# Side chains at the interface of a HigB-1 minibinder

The target was the toxin HigB-1: MIKTFSDKSTKEFWDTGKSQRMPPANLRKASKKKLAMLNSATRLEDLRIPRGNRLEELHHDRRGQHSIAINDQFRVCFVWRDGDAYDVEITDYH

The starting minibinder had this sequence: MNFIEEIGKSKDPKEAKRFLIRLGRAILKGEISEEEREKLIEFLDKHWDKIGDWVDLTLLFHIVAVLVAMKDNPEPARVLEKQLKKVMDKVINQ

The two are predicted to dock like this:
């Protein structure tokens, strides 16, 4: 389940379905689907399907985080701890 | 029940919803063979976007999560089956 956000725009979008800047308007539907999957997951492994999530462990300045893809450019980044997602953020990531 | 043949025949969102509910019930009753399980996972992954547009994404996600977990270990599968039942009850009572 999603517990916290590291970004006010991502939190507002999750709570209301509206976005000013993040996610871009053309990605709202896809972003909502990815966040819904993240909120539904019980184990990190549950996010490996669909394969289009391209579940990934992040490194360097994002060490300890994971991501799932919204598309080729945008991802949902998060910390996974004890069955929950923390510091959830939609970001431009290429 | 031949879920593989039926899954390809859904023509509209209502048929897809009924199919997923019947599949979820069969999963919870232990009526899915190992062969059916593998083929269902592959099919649902391949057609995720189409099915996800037609049905409750949370229901689809939990069905696949249980199918994947049944391969590995009874305890993770039991927890996920509990969540699937809750999601199914919500979807059925809408």
């Amino acid at each position: 389940m999603i517990k916290t956000f590291s970004d006010k725009s991502t939190k507002e979008f999750w709570d209301t379905g509206k976005s000013q800047r993040m996610p871009p308007a053309n990605l709202r539907k896809a972003s909502k689907k990815k966040l819904a999957m993240l909120n539904s997951a019980t184990r990190l492994e549950d996010l490996r399907i669909p394969r289009g999530n391209r579940l990934e462990e992040l490194h360097h300045d994002r060490r300890g985080q994971h991501s799932i893809a919204i598309n080729d450019q945008f991802r949902v980044c998060f910390v996974w701890r004890d069955g929950d997602a923390y510091d959830v953020e939609i970001t431009d990531y290429h | 029940m031949n879920f593989i043949e039926e899954i390809g025949k859904s023509k509209d969102p209502k048929e897809a919803k009924r199919f997923l509910i019947r599949l979820g019930r069969a999963i919870l009753k232990g009526e899915i063979s190992e062969e059916e399980r593998e083929k269902l996972i592959e099919f649902l992954d391949k057609h995720w976007d189409k099915i996800g547009d037609w049905v409750d994404l949370t229901l689809l996600f939990h069905i696949v999560a249980v199918l994947v977990a049944m391969k590995d270990n009874p305890e993770p599968a039991r927890v996920l089956e509990k969540q699937l039942k809750k999601v199914m009850d919500k979807v059925i009572n809408q």

All structures and binding changes described here were predicted by computer, and none was measured.

## Helices 3 and 4 around the target's Met37

The first step put aspartate in place of Phe61, on the binder's helix 4, where the ring lay against the target's Met37, Ser40, Ala41, Asp46 and Leu47. Predicted affinity fell sharply, and the complex could not be modelled reliably. A short, charged side chain probably suited this largely nonpolar patch poorly. The starting design remained the parent, the best design so far and the basis for the next mutation.

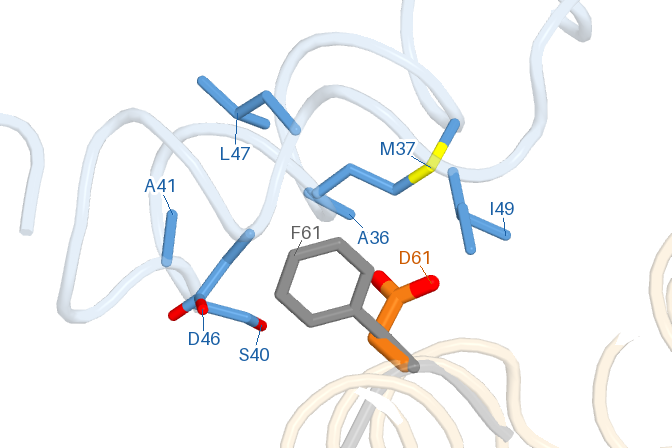
Aspartate (orange) in place of Phe61 (gray), overlaid on the parent's pose, with target residues including Met37, Asp46 and Leu47 in blue. Only one of the repeated predictions is pictured each time, with dashes for its possible hydrogen bonds; the text follows the consensus of the predictions, so the two can differ.

On helix 3, methionine went in place of the binder's Trp48, which rested on the target's Met37 and Pro50. The predicted effect was strongly negative. Methionine kept only Pro50, and the binder shifted, gaining contacts around the target's Lys29, Lys32 and Lys33 while its own Phe61 left Met37. A broad ring may have helped hold the original pose.

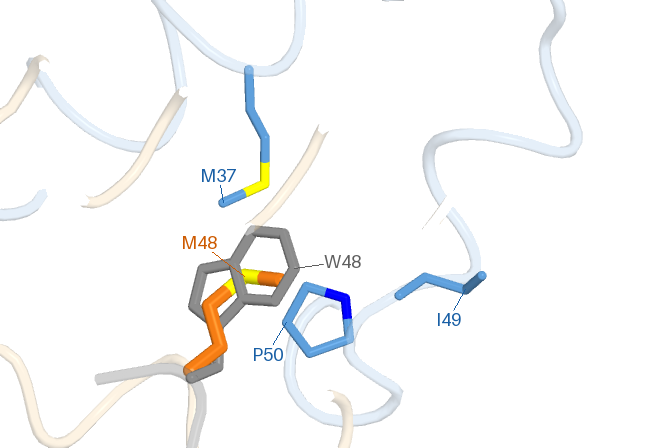
Methionine in place of Trp48, beside the target's Met37, Ile49 and Pro50.

Tyrosine was then tried in place of the same Trp48. Computed binding was essentially unchanged, and the parent was kept. Like tryptophan, tyrosine reached both Met37 and Pro50 on the target, suggesting that either aromatic ring could span them.

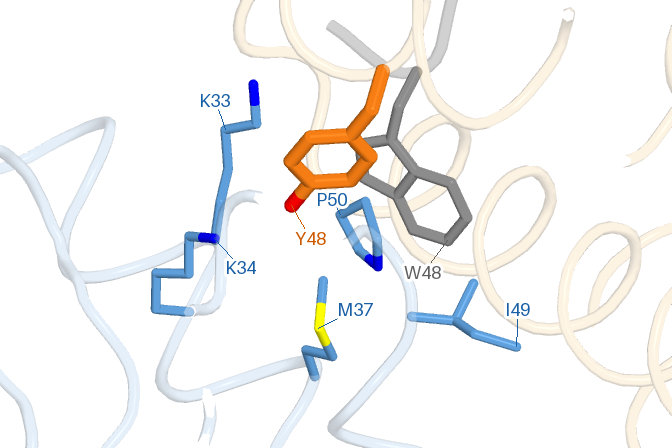
Tyrosine in place of Trp48, near the target's Met37 and Pro50.

Back on helix 4, serine went in place of Phe61, the ring between the target's Met37 and Leu47. Predicted affinity decreased steeply, and no dependable pose emerged. Serine carries no charge, so the loss of nonpolar bulk was the likely cause.

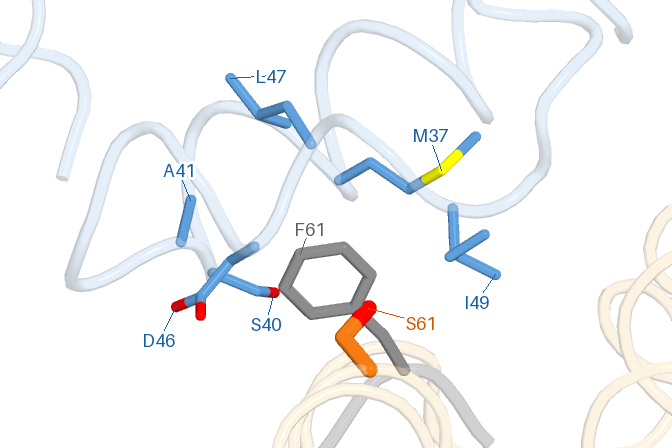
Serine in place of Phe61, facing the target's Met37, Ala41 and Leu47.

The next step paired histidine in place of Phe61 with phenylalanine in place of Val64, a binder residue that leaned on the target's Ile49. Computed binding went far down. Histidine hydrogen-bonded to the target backbone at Asp46 and Ile49 but gave up Ser40 and Leu47, while the new phenylalanine met the target's Ile49 and Pro50. Polar bonds may have been a poor trade for packing, though either mutation could have been responsible.

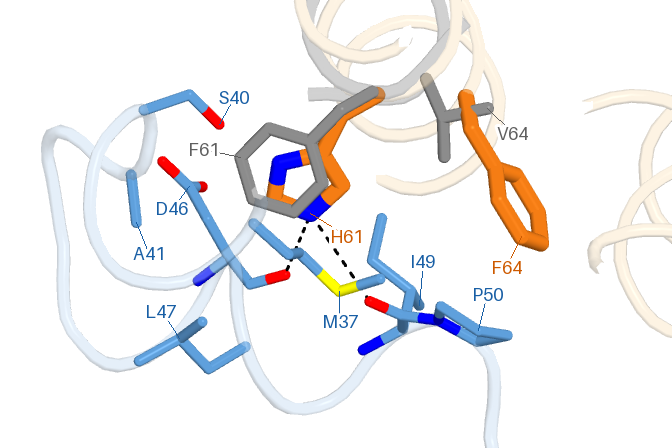
Histidine in place of Phe61 and phenylalanine in place of Val64, with the target's Asp46, Ile49 and Pro50.

## The flanks near the target's Lys33 and Thr42

Lysine in place of the binder's Asp49, which grazed the target's Lys33, came with phenylalanine in place of Leu80, which sat on the target's Thr42. The pair was computed to be highly unfavorable. The lysine found no lasting partner, and the ring lay against the target's Arg43 and Asp46 instead of Thr42. Repulsion between lysines or the displaced packing could explain this.

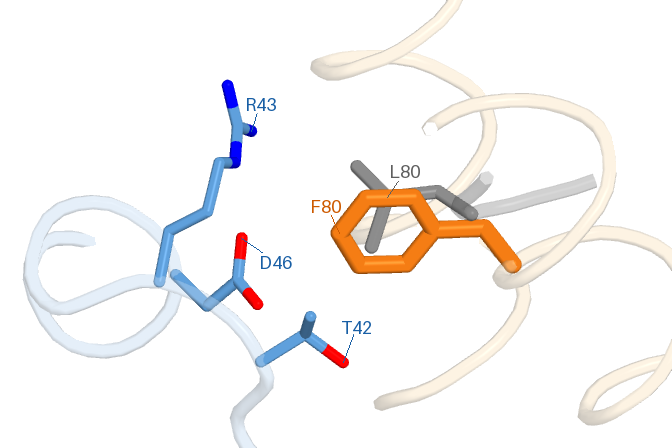
Phenylalanine in place of Leu80, near the target's Thr42, Arg43 and Asp46.

Tyrosine in place of Trp48 returned, now with tyrosine in place of the binder's Asp53, which formed salt bridges to the target's Lys29 and Lys33. Predicted affinity fell. Tyr48 still covered the target's Met37 and Pro50, but Tyr53 only brushed Lys33. Since Tyr48 alone had been neutral, the lost salt bridges were the probable cost.

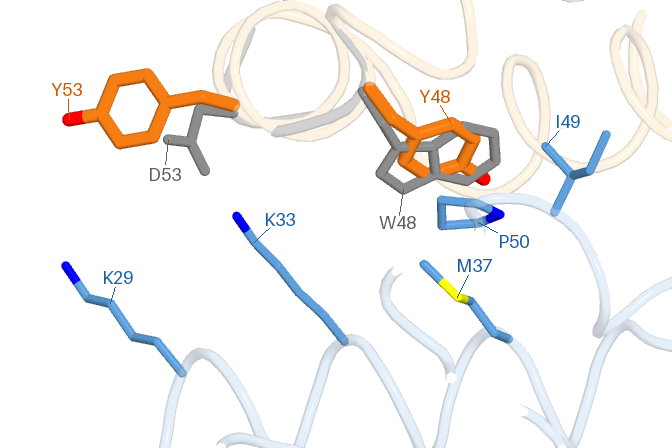
Tyrosines in place of Trp48 and Asp53, with the target's Lys29, Lys33, Met37 and Pro50.

Another step put lysine in place of Leu57, which nestled against the target's Lys33 and Met37, and alanine in place of Val79, which skimmed the target's Thr42. A large decrease in predicted affinity followed, with the binder's placement left uncertain. Trading a nonpolar contact for a positive charge beside Lys33 seemed the likelier problem, although it was not tested alone.

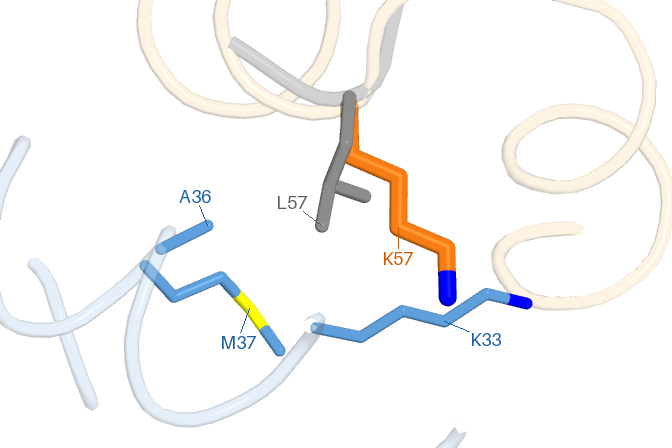
Lysine in place of Leu57, overlaid on the parent's pose by the target's Lys33, Ala36 and Met37.

## The target surface from Ser40 to Arg51

Glutamine went in place of the binder's Thr58, at the fringe of the target's Ser40, and arginine in place of Phe61, in the patch around the target's Met37. The predicted effect was heavily negative, and the model settled on no convincing complex. Arginine is large, but its charge probably made it a poor substitute for a nonpolar ring.

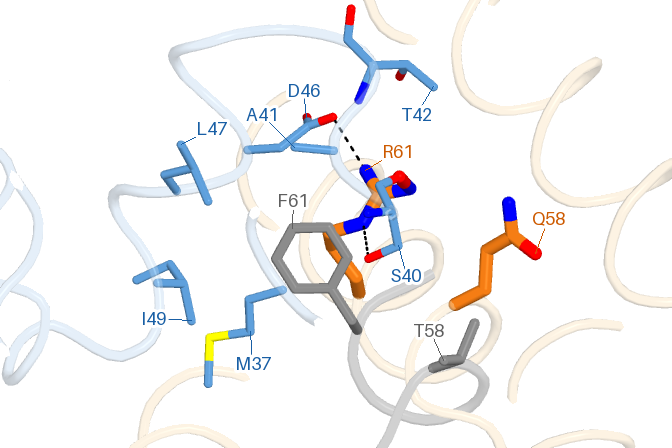
Glutamine in place of Thr58 and arginine in place of Phe61, near the target's Met37, Ser40 and Asp46.

The binder's Asp45 lay against the target's Ile49 and Arg51, holding the arginine by a salt bridge and a hydrogen bond to its backbone. Serine went in its place, along with lysine in place of the binder's Ile41, which just reached Ile49. Computed binding went down steeply, leaving no trustworthy pose. Removing an acid and adding a base near Arg51 plausibly spoiled the charge match.

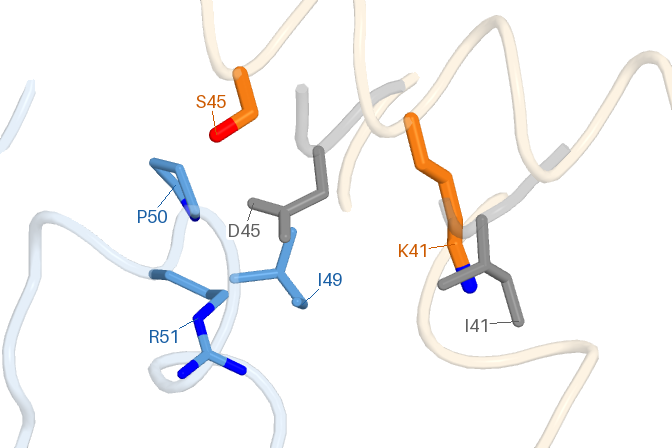
Lysine in place of Ile41 and serine in place of Asp45, with the target's Ile49, Pro50 and Arg51.

Next came asparagine alone in place of Phe61, whose contacts stretched from the target's Met37 to Leu47. This was computed to be very unfavorable. Asparagine touched Met37 and hydrogen-bonded to the target's Ser40, but left the rest of the patch, apparently losing more than the bond could repay.

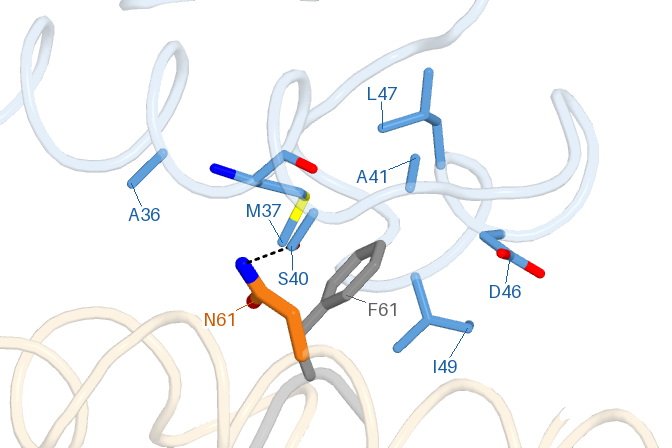
Asparagine in place of Phe61, among the target's Met37, Ser40, Ala41 and Leu47.

Asparagine in place of His62, which rested on the target's Ser40, was combined with leucine in place of Val68, which lightly met the target's Ile49. Predicted affinity decreased. Leucine made fuller contact with Ile49, while asparagine had no stable hold on the target. The loss at position 62 may have outweighed the added packing.

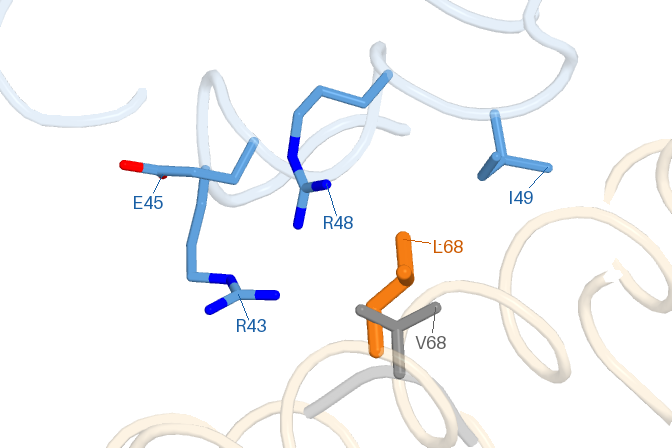
Leucine in place of Val68, near the target's Arg48 and Ile49.

The following step put lysine in place of Asp45, the partner of the target's Arg51, and arginine in place of Val79, at the edge of the target's Thr42. Predicted affinity fell a long way, and the binder could not be placed with confidence. A positive charge facing Arg51 probably turned attraction into repulsion, though the other mutation may have contributed.

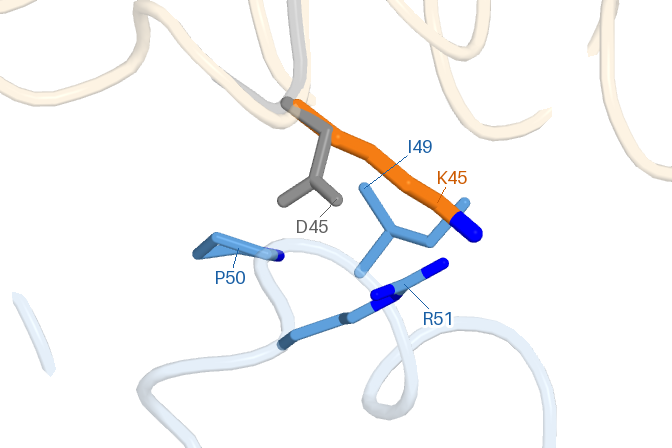
Lysine in place of Asp45, overlaid on the parent's pose beside the target's Ile49, Pro50 and Arg51.

## Helices 3 to 5 and the target's loop residues

On helix 5, alanine went in place of the binder's Pro76, which made only glancing contact with the target's Arg43. Predicted affinity rose, and this variant became the parent. Alanine settled against Arg43, perhaps because removing proline's backbone constraint let the helix fit more closely.

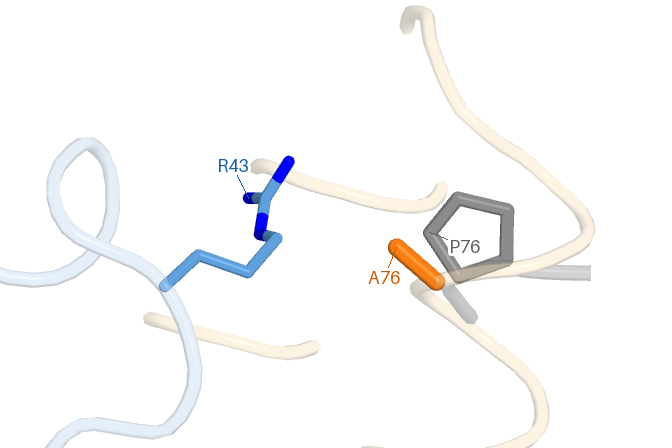
Alanine in place of Pro76, next to the target's Arg43.

Tyrosine then went in place of Thr58, which grazed the target's Ser40, and serine in place of His62, which leaned on it. The combination had a large negative predicted effect. Tyrosine still only grazed Ser40, the new serine made no lasting contact, and packing was lost at the target's Lys33, Thr42 and Ile49, despite a gain at Ala36. Serine may have been too short, or tyrosine too bulky.

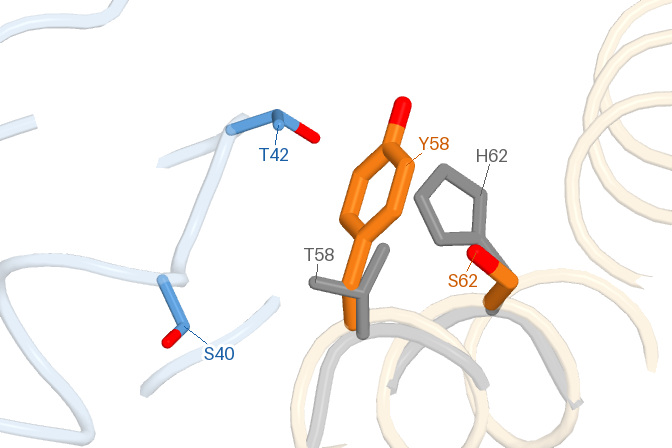
Tyrosine in place of Thr58 and serine in place of His62 near the target's Ser40 and Thr42, with the parent overlaid on the new pose.

Serine in place of Gly52, which hardly reached the target's Lys33, came with lysine in place of His62, the neighbor of the target's Ser40. Computed binding went up, and both mutations joined Ala76 in the parent. Ser52 hydrogen-bonded to Lys33, while Lys62 bonded to the target's Thr42 and the backbone of Ser40. These added bonds probably helped, though their shares could not be separated.

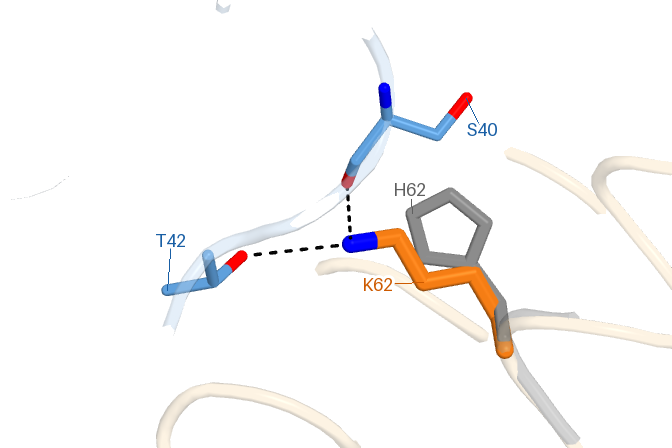
Lysine in place of His62, with the target's Ser40 and Thr42.

The next step placed leucine in place of Ser10, a binder loop residue with no regular target contact, and valine in place of Thr58, just within reach of the target's Ser40. Predicted affinity increased, so both were carried forward. Leucine stayed out of the interface and valine only skimmed Ser40, so the contacts did not explain the gain.

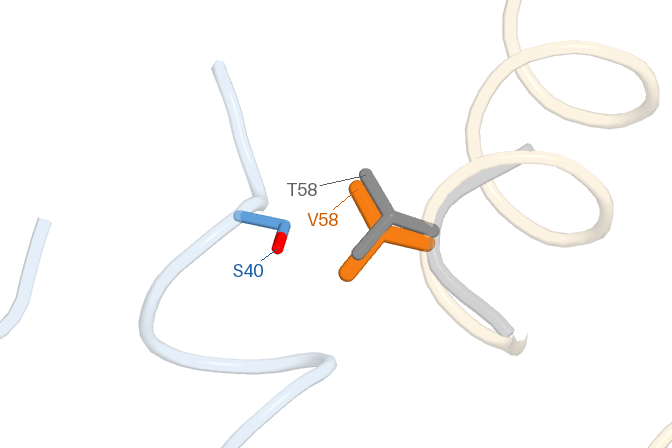
Valine in place of Thr58, beside the target's Ser40.

Proline went in place of Asp45 and glycine in place of Asp53, the binder acids paired with the target's Arg51 and with its Lys29 and Lys33, respectively. The result was computed to be strongly unfavorable, with no reliable bound structure. Neither replacement can form a salt bridge, and both may also have destabilized helix 3.

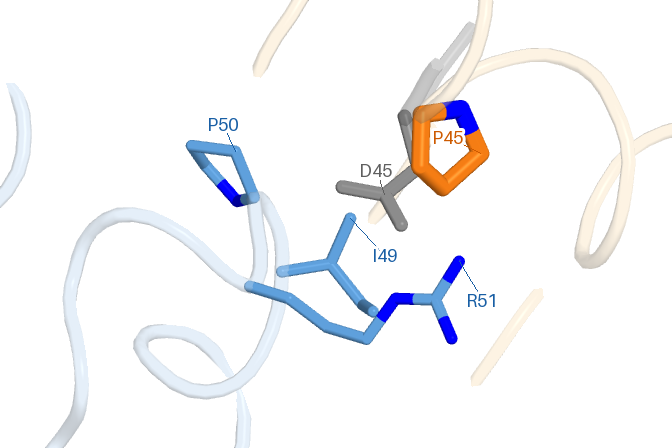
Proline in place of Asp45, overlaid on the parent's pose near the target's Ile49, Pro50 and Arg51.

Tryptophan in place of Phe61, on the target's Met37 patch, was tried with tyrosine in place of Leu80, on the target's Thr42. Predicted affinity fell, and the parent stayed. Both new residues hydrogen-bonded to the target's Asp46, and tryptophan gained its Ile49 but lost Leu47. The binder's Asp45 and Lys62 also lost their bonds to the target backbone, so the larger rings may have pushed other contacts out of line.

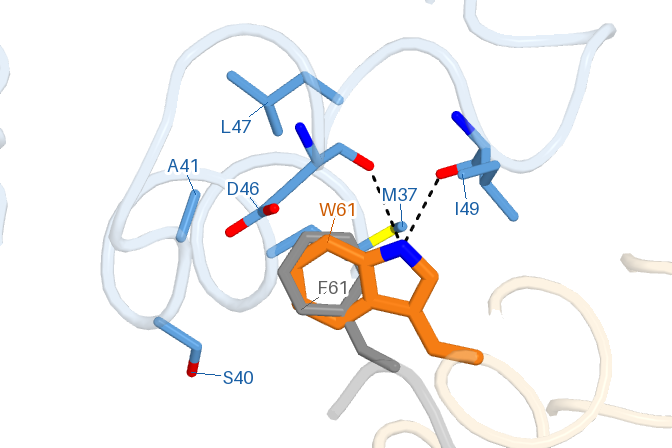
Tryptophan in place of Phe61, among the target's Met37, Asp46, Leu47 and Ile49.

## The whole interface

The best design carried Leu10, Ser52, Val58, Lys62 and Ala76, and its predicted affinity was far above that of the start: MNFIEEIGKLKDPKEAKRFLIRLGRAILKGEISEEEREKLIEFLDKHWDKISDWVDLVLLFKIVAVLVAMKDNPEAARVLEKQLKKVMDKVINQ

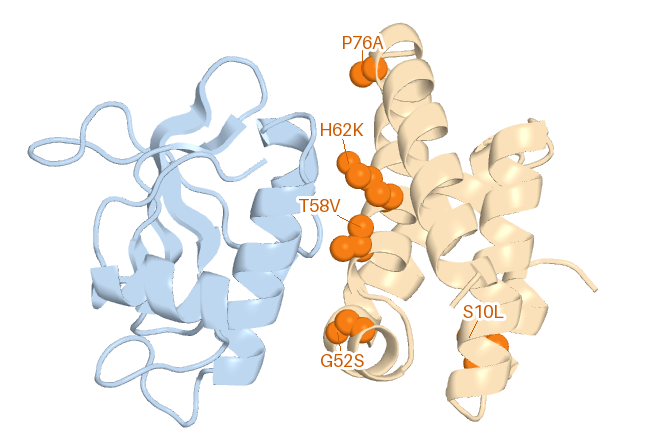
The final complex, with the target in pale blue, the binder in pale orange and side chains that differ from the start as orange spheres.

The predictions favored a nonpolar center on the binder. Phenylalanine at 61 covered the target's Met37, Ala41 and Leu47, and every variant replacing it fared worse. Position 48 accepted tryptophan or tyrosine across the target's Met37 and Pro50, with the binder's Leu57, Val64 and Leu80 supplying further packing.

Around that center, the favored designs kept aspartate at 45 for the target's Arg51 and at 53 for its Lys29 and Lys33. They also had serine at 52 and lysine at 62, tested only together, for hydrogen bonds, and alanine at 76 against the target's Arg43. The predictions argued against small or polar residues at 61, methionine at 48 and, on the evidence of paired mutations, short polar side chains at 62 or positive charges facing the target's Lys33 and Arg51.